Engineer: The target is a bacterial XRE family transcriptional regulator: MSTSKRPWWDWVQKHLDDHNLLAADMVKRCSFDHARVSRWREGVNASVPHSKEVAEFFGMDVREGLIAAGYLTREESGLAEGSQAAKPRRLHVADLTDEELVDELARRLASRT

The starting binder is an antibody Fv: VH: EVQLQQSGAELVKPGASVKLSCTASGFSFSQIAFHWVKQRPEKGLEWIGRIVLAYGDTKYDPKFQDKATITADTSSNTAYLQLSSLTSEDTAVYYCAGSGEEDDDYWGQGTTLTVSS VL: DIQMTQSPASLSASVGETVTITCRASGNIDGDFAWYQQKQGKSPQLLVYNSKRLDDGVPSRFSGSGSGTQYSLKINSLQPEDFGSYYCQHHYDSPRTFGGGTKLEIK

Where do they meet?

Analyst: The site takes in target A24, V27, K28, H34, A35, R36, S38, R39, E42 and H50 in helices, and C30 to D33, V44 and S47 in loops. Binder residues carry HC or LC for heavy or light chain, and numbering is sequential along each chain. All structures and effects here are computed predictions of the interface, not measurements.

Engineer: What happens with LC H91→Y, D93→L and S94→A in CDR-L3?

Analyst: This mutant is predicted to bind worse, so the start remains the running best. Originally LC H91 rests on target A35, LC D93 hydrogen-bonds to target S31 and H50, and LC S94 pairs backbones with target S31. The mutant has no reliable pose. Leucine cannot make aspartate's side-chain hydrogen bonds, which is one possible cause.

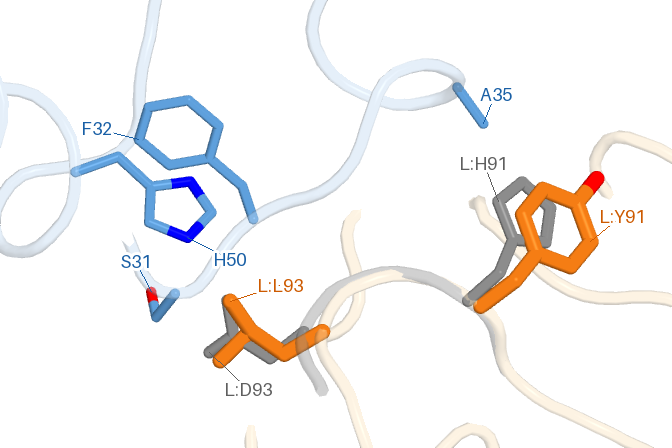
LC D93→L and H91→Y near target S31, F32, A35 and H50, with old side chains gray, new ones orange and target residues blue. Here and below, any dashes link polar atoms that lie close in one sampled model; the discussion ignores those that don't recur across predictions.

Engineer: And LC H91→Y with HC S99→D in CDR-H3?

Analyst: Predicted affinity is higher, and this becomes the running best. HC S99 has no consistent contact, whereas aspartate accepts a hydrogen bond from target H34. LC Y91 sits against target A35 as histidine does, and LC N50 gains packing with target R39. The new hydrogen bond plausibly helps, though neither substitution is isolated.

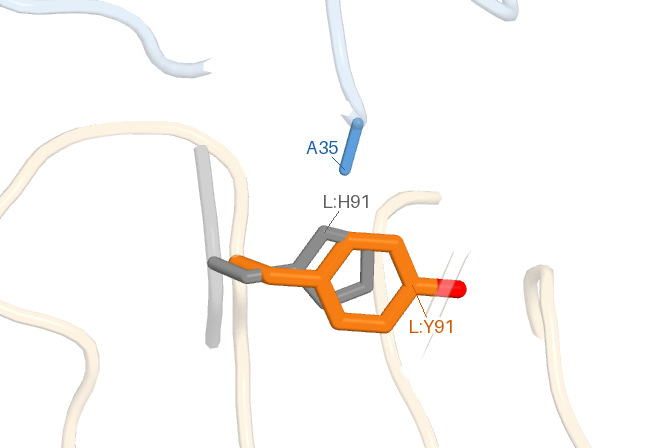
LC H91→Y beside target A35.

Engineer: What about LC D93→L with P95→L, both in CDR-L3?

Analyst: The pair is predicted to be strongly deleterious and is dropped. No dependable binding pose emerges. The aspartate that bonds to target S31 and H50 is again missing. LC P95 has no regular target partner, but proline restricts the backbone, so replacing it may also unsettle the loop.

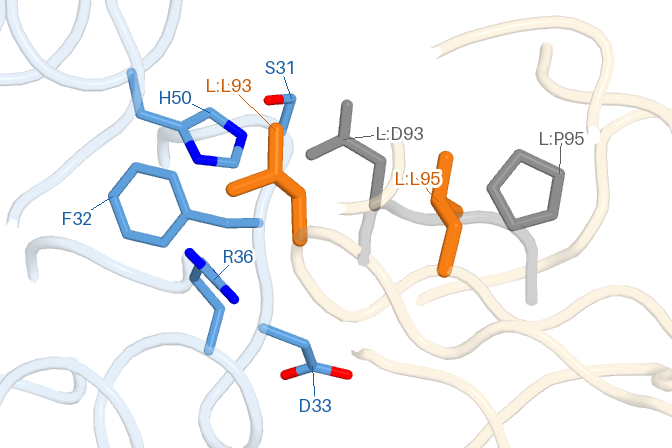
LC D93→L and P95→L with target S31, D33, R36 and H50.

Engineer: How do HC I32→L in CDR-H1, HC A54→G in CDR-H2 and LC G31→D in CDR-L1 fare?

Analyst: Together they are predicted to be beneficial, and all join the running best. Neither HC position holds a target contact before or after. LC G31 only grazes target R39, while LC D31 forms a backbone hydrogen bond with it. An acid near that arginine may be favorable, but indirect effects of the HC substitutions could matter too.

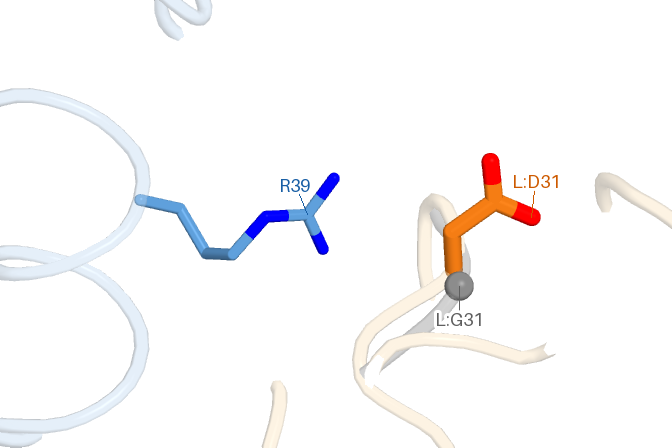
LC G31→D beside target R39.

Engineer: What about HC R50→Q and Y55→I in CDR-H2, plus LC D32→W in CDR-L1?

Analyst: Predicted affinity is far lower, so the running best stands. In it, HC R50 forms a salt bridge with target D33, HC Y55 lies against target A24 and hydrogen-bonds to target D25, and LC D32 bridges to target R36 and R39. The mutant cannot be placed with confidence. It removes complementary charges on both chains along with the tyrosine, and any of these losses could contribute.

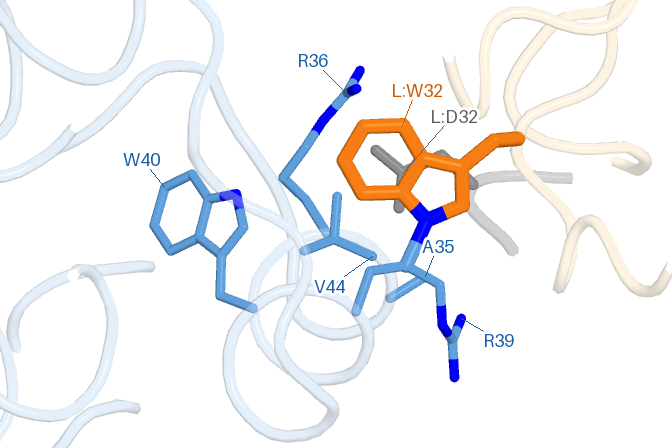
LC D32→W among target A35, R36, R39, W40 and V44.

Engineer: And LC D30→E in CDR-L1 with LC Y91→F?

Analyst: These are predicted to be neutral and are not carried forward. Glutamate keeps the packing and salt bridge with target R36 and adds a backbone hydrogen bond. Phenylalanine still meets target A35, suggesting the tyrosine hydroxyl is dispensable. Elsewhere, LC Y92 gains a hydrogen bond to target H50, but HC E101 loses its backbone bond to target S38, and LC D31 and LC N50 lose their bond and packing with target R39. The changes may roughly cancel.

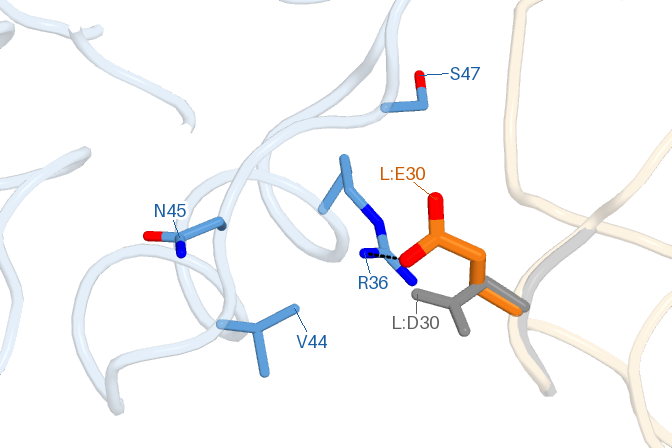
LC D30→E with target R36, V44, N45 and S47.

Engineer: What does HC Y55→N do alone?

Analyst: The mutant is predicted to bind much worse, so tyrosine stays. Its ring packs against target A24 and it hydrogen-bonds to target D25, whereas the shorter asparagine only brushes target A24. The LC D31 bond to target R39 and LC Y92 packing with target R36 also disappear. A small polar group apparently cannot replace the ring's reach and surface.

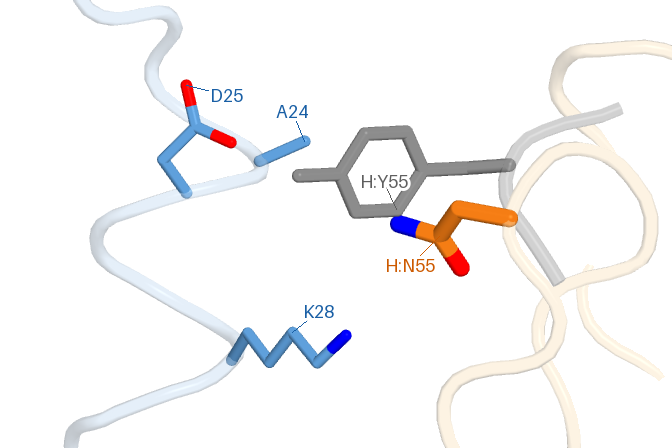
HC Y55→N near target A24, D25 and K28.

Engineer: How about HC R50→T and D57→A, both in CDR-H2?

Analyst: They are predicted to be very harmful and are discarded. In the running best, HC R50 pairs with target D33 and HC D57 lies against target K28. The mutant's pose is uncertain, but each substitution strips a charge from beside an opposite one, which could explain the drop.

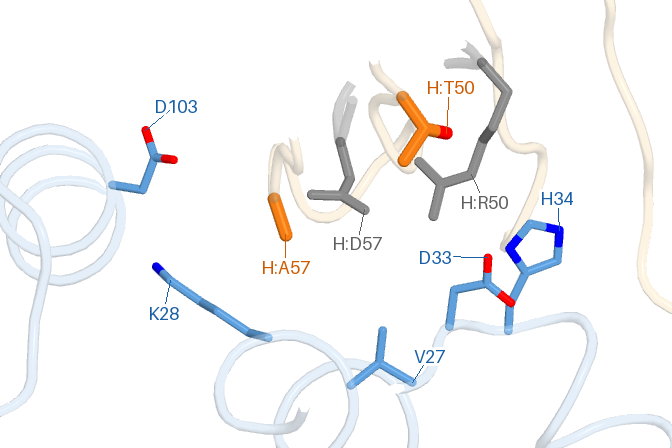
HC D57→A and R50→T with target V27, K28, D33 and H34.

Engineer: And HC R50→K with LC D32→E and, in CDR-L3, LC Y92→I?

Analyst: Predicted affinity falls sharply, and none is kept. There is no trustworthy pose to inspect. Lysine and glutamate preserve charge, but may have the wrong geometry for the salt bridges to target D33, R36 and R39. Isoleucine also removes the tyrosine that packs against target R36 and H50 and hydrogen-bonds to target S47, so the blame cannot be assigned.

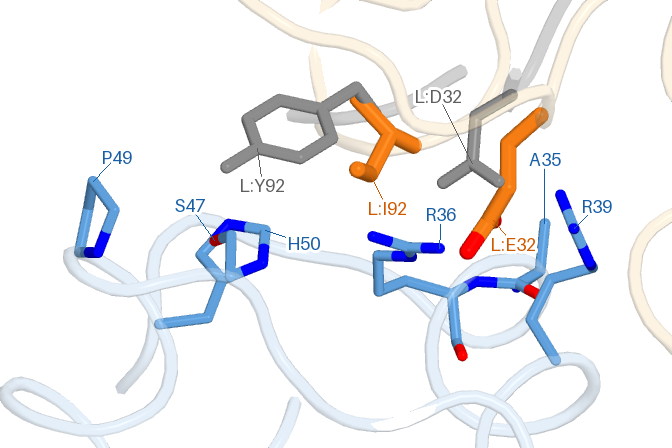
LC Y92→I and D32→E with target R36, R39, S47 and H50.

Engineer: What happens with HC K59→V in CDR-H2 and HC E102→Q in CDR-H3?

Analyst: This mutant is predicted to bind far worse, leaving the running best unchanged. HC K59 hydrogen-bonds to the backbone of target V27 and C30 and lies along target V27 and D33. HC E102, near target E42 at the start, has no stable contact by now. The mutant's placement is unresolved, but valine lacks lysine's length and amine, making it the likelier cause.

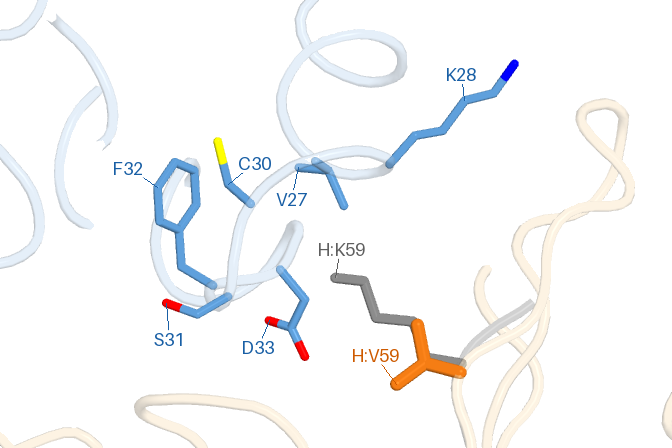
HC K59→V near target V27, C30, S31 and D33.

Engineer: What about HC D57→L alone?

Analyst: It is predicted to be severely deleterious, so aspartate remains. The original contact with target K28 is packing rather than a salt bridge, yet leucine yields no convincing pose. With the earlier alanine mutant, this suggests that a small acidic side chain suits the lysine's surroundings better than a hydrophobic one.

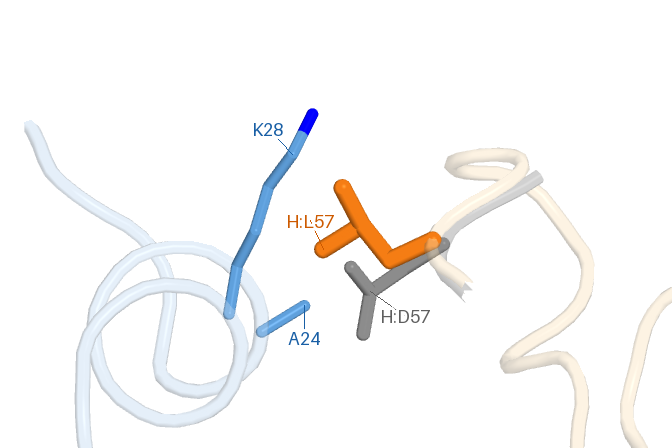
HC D57→L beside target A24 and K28.

Engineer: And HC A33→Y in CDR-H1?

Analyst: That substitution is predicted to be helpful and enters the running best. Alanine hardly reaches target H34, while tyrosine packs against it. The backbone hydrogen bonds from HC E101 to target S38 and LC D31 to target R39 are lost, so the added ring contact appears to outweigh them.

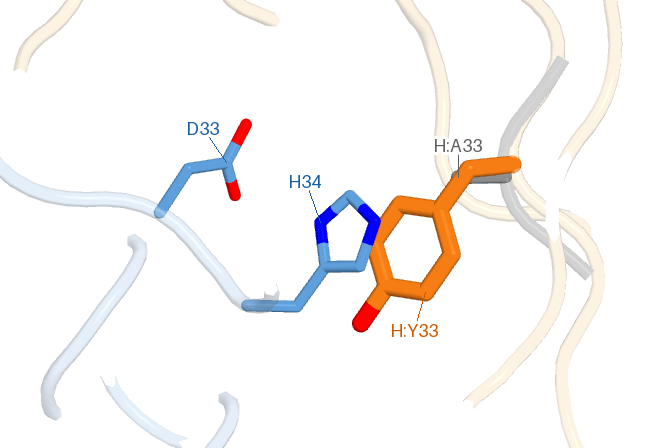
HC A33→Y beside target D33 and H34.

Engineer: How does HC G100→R in CDR-H3 fare with LC D32→S and S94→R?

Analyst: Predicted affinity is much lower, and the mutant is set aside. Beforehand, HC G100 skims target H34, LC D32 pairs with target R36 and R39, and LC S94 shares a backbone hydrogen bond with target S31. The new contacts cannot be modelled reliably. Removing an acid and adding bulky positive side chains may suit this arginine-bearing surface poorly.

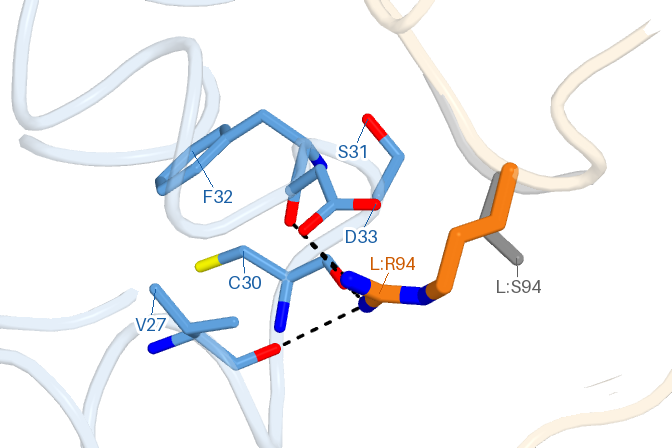
LC S94→R near target V27, C30, S31, F32 and D33.

Engineer: What about HC Y33→S, HC K59→L and LC D30→Q?

Analyst: The combination is predicted to be highly harmful and is not retained. It removes the ring against target H34, the amine bonded to the backbone of target V27 and C30, and the charge paired with target R36. No clear pose results, and all three losses are plausible causes.

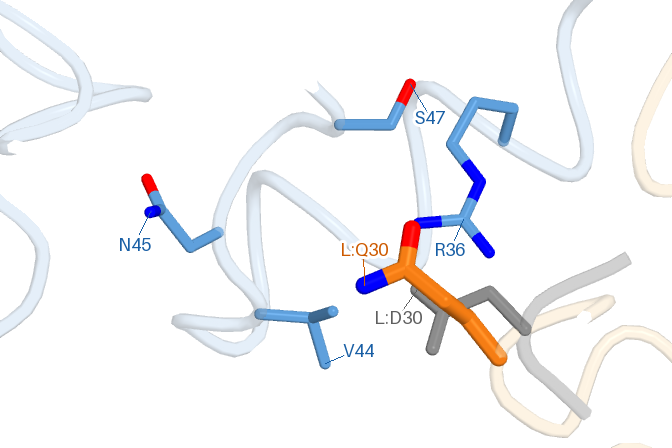
LC D30→Q with target R36, V44, N45 and S47.

Engineer: And HC S28→I in CDR-H1 with HC D105→Y in CDR-H3?

Analyst: The mutant is predicted to bind about as well, so the running best stays. Neither position engages the target steadily in either form. Elsewhere, HC R50 loses its salt bridge to target D33 and HC K59 its packing with target V27 and D33. Meanwhile LC R96 gains a salt bridge and LC Y92 a backbone hydrogen bond with target D33, which may compensate.

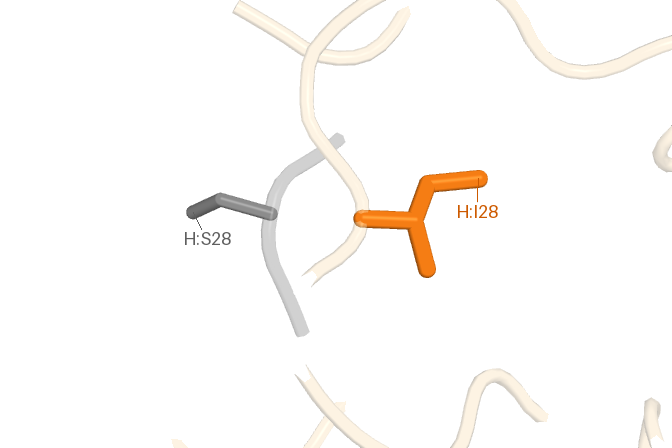
HC S28→I, with no target residue close enough to draw.

Engineer: What do LC D31→Y and, in CDR-L3, LC R96→A do?

Analyst: They are predicted to be deleterious and are left out. LC position 31 only grazes target R39 either way, and alanine loses the arginine's faint touch on target H34 and A35. A like-charge approach between HC D103 and target E42 also disappears, which should if anything help. These contacts do not explain the result well.

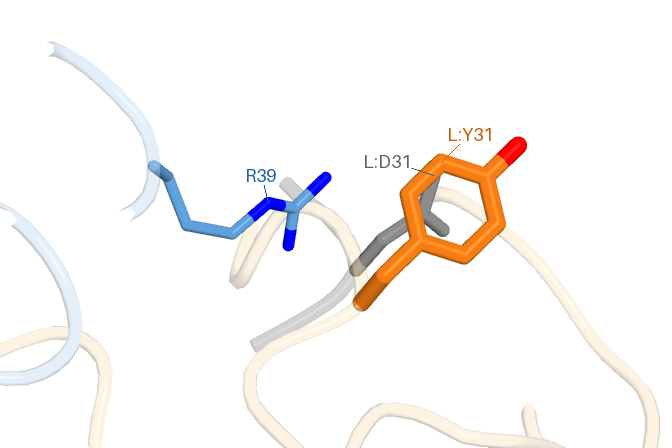
LC D31→Y beside target R39.

Engineer: Which design is best overall?

Analyst: It carries HC I32→L, A33→Y, A54→G and S99→D with LC G31→D and H91→Y. It is predicted to bind far better than the start, with a confidently modelled interface: VH: EVQLQQSGAELVKPGASVKLSCTASGFSFSQLYFHWVKQRPEKGLEWIGRIVLGYGDTKYDPKFQDKATITADTSSNTAYLQLSSLTSEDTAVYYCAGDGEEDDDYWGQGTTLTVSS VL: DIQMTQSPASLSASVGETVTITCRASGNIDDDFAWYQQKQGKSPQLLVYNSKRLDDGVPSRFSGSGSGTQYSLKINSLQPEDFGSYYCQHYYDSPRTFGGGTKLEIK

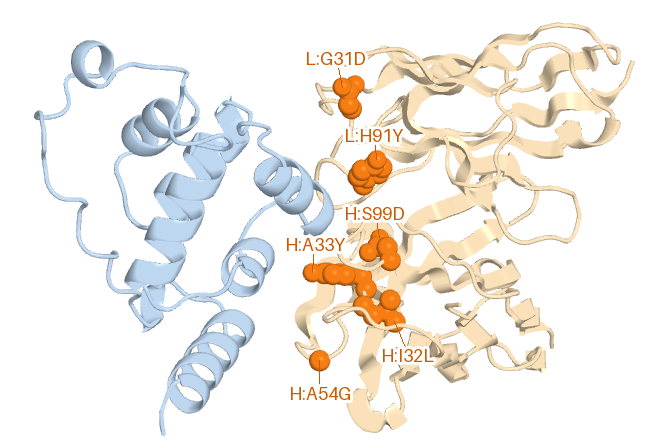
The whole final complex, with the target pale blue, the binder pale orange and side chains that differ from the start as orange spheres.

Engineer: What does this target want from a binder?

Analyst: The predictions favor matched charges: acids at LC 30 and LC 32 for target R36 and R39, aspartate at HC 57 beside target K28, and an arginine for target D33, here HC R50. They favor hydrogen bonds from HC K59 to the target backbone, HC D99 to target H34, and LC D93 to target S31 and H50. Aromatic rings suit HC 33 against target H34, HC 55 against target A24, LC 91 against target A35, and LC 92 against target R36 and H50.

The evidence is cleanest for HC 33, 55 and 57, each changed alone, while the rest is inferred from combinations. The predictions argue against shrinking the ring at HC 55 or trading the interface's charged side chains for hydrophobic ones, even where the contact looks like simple packing.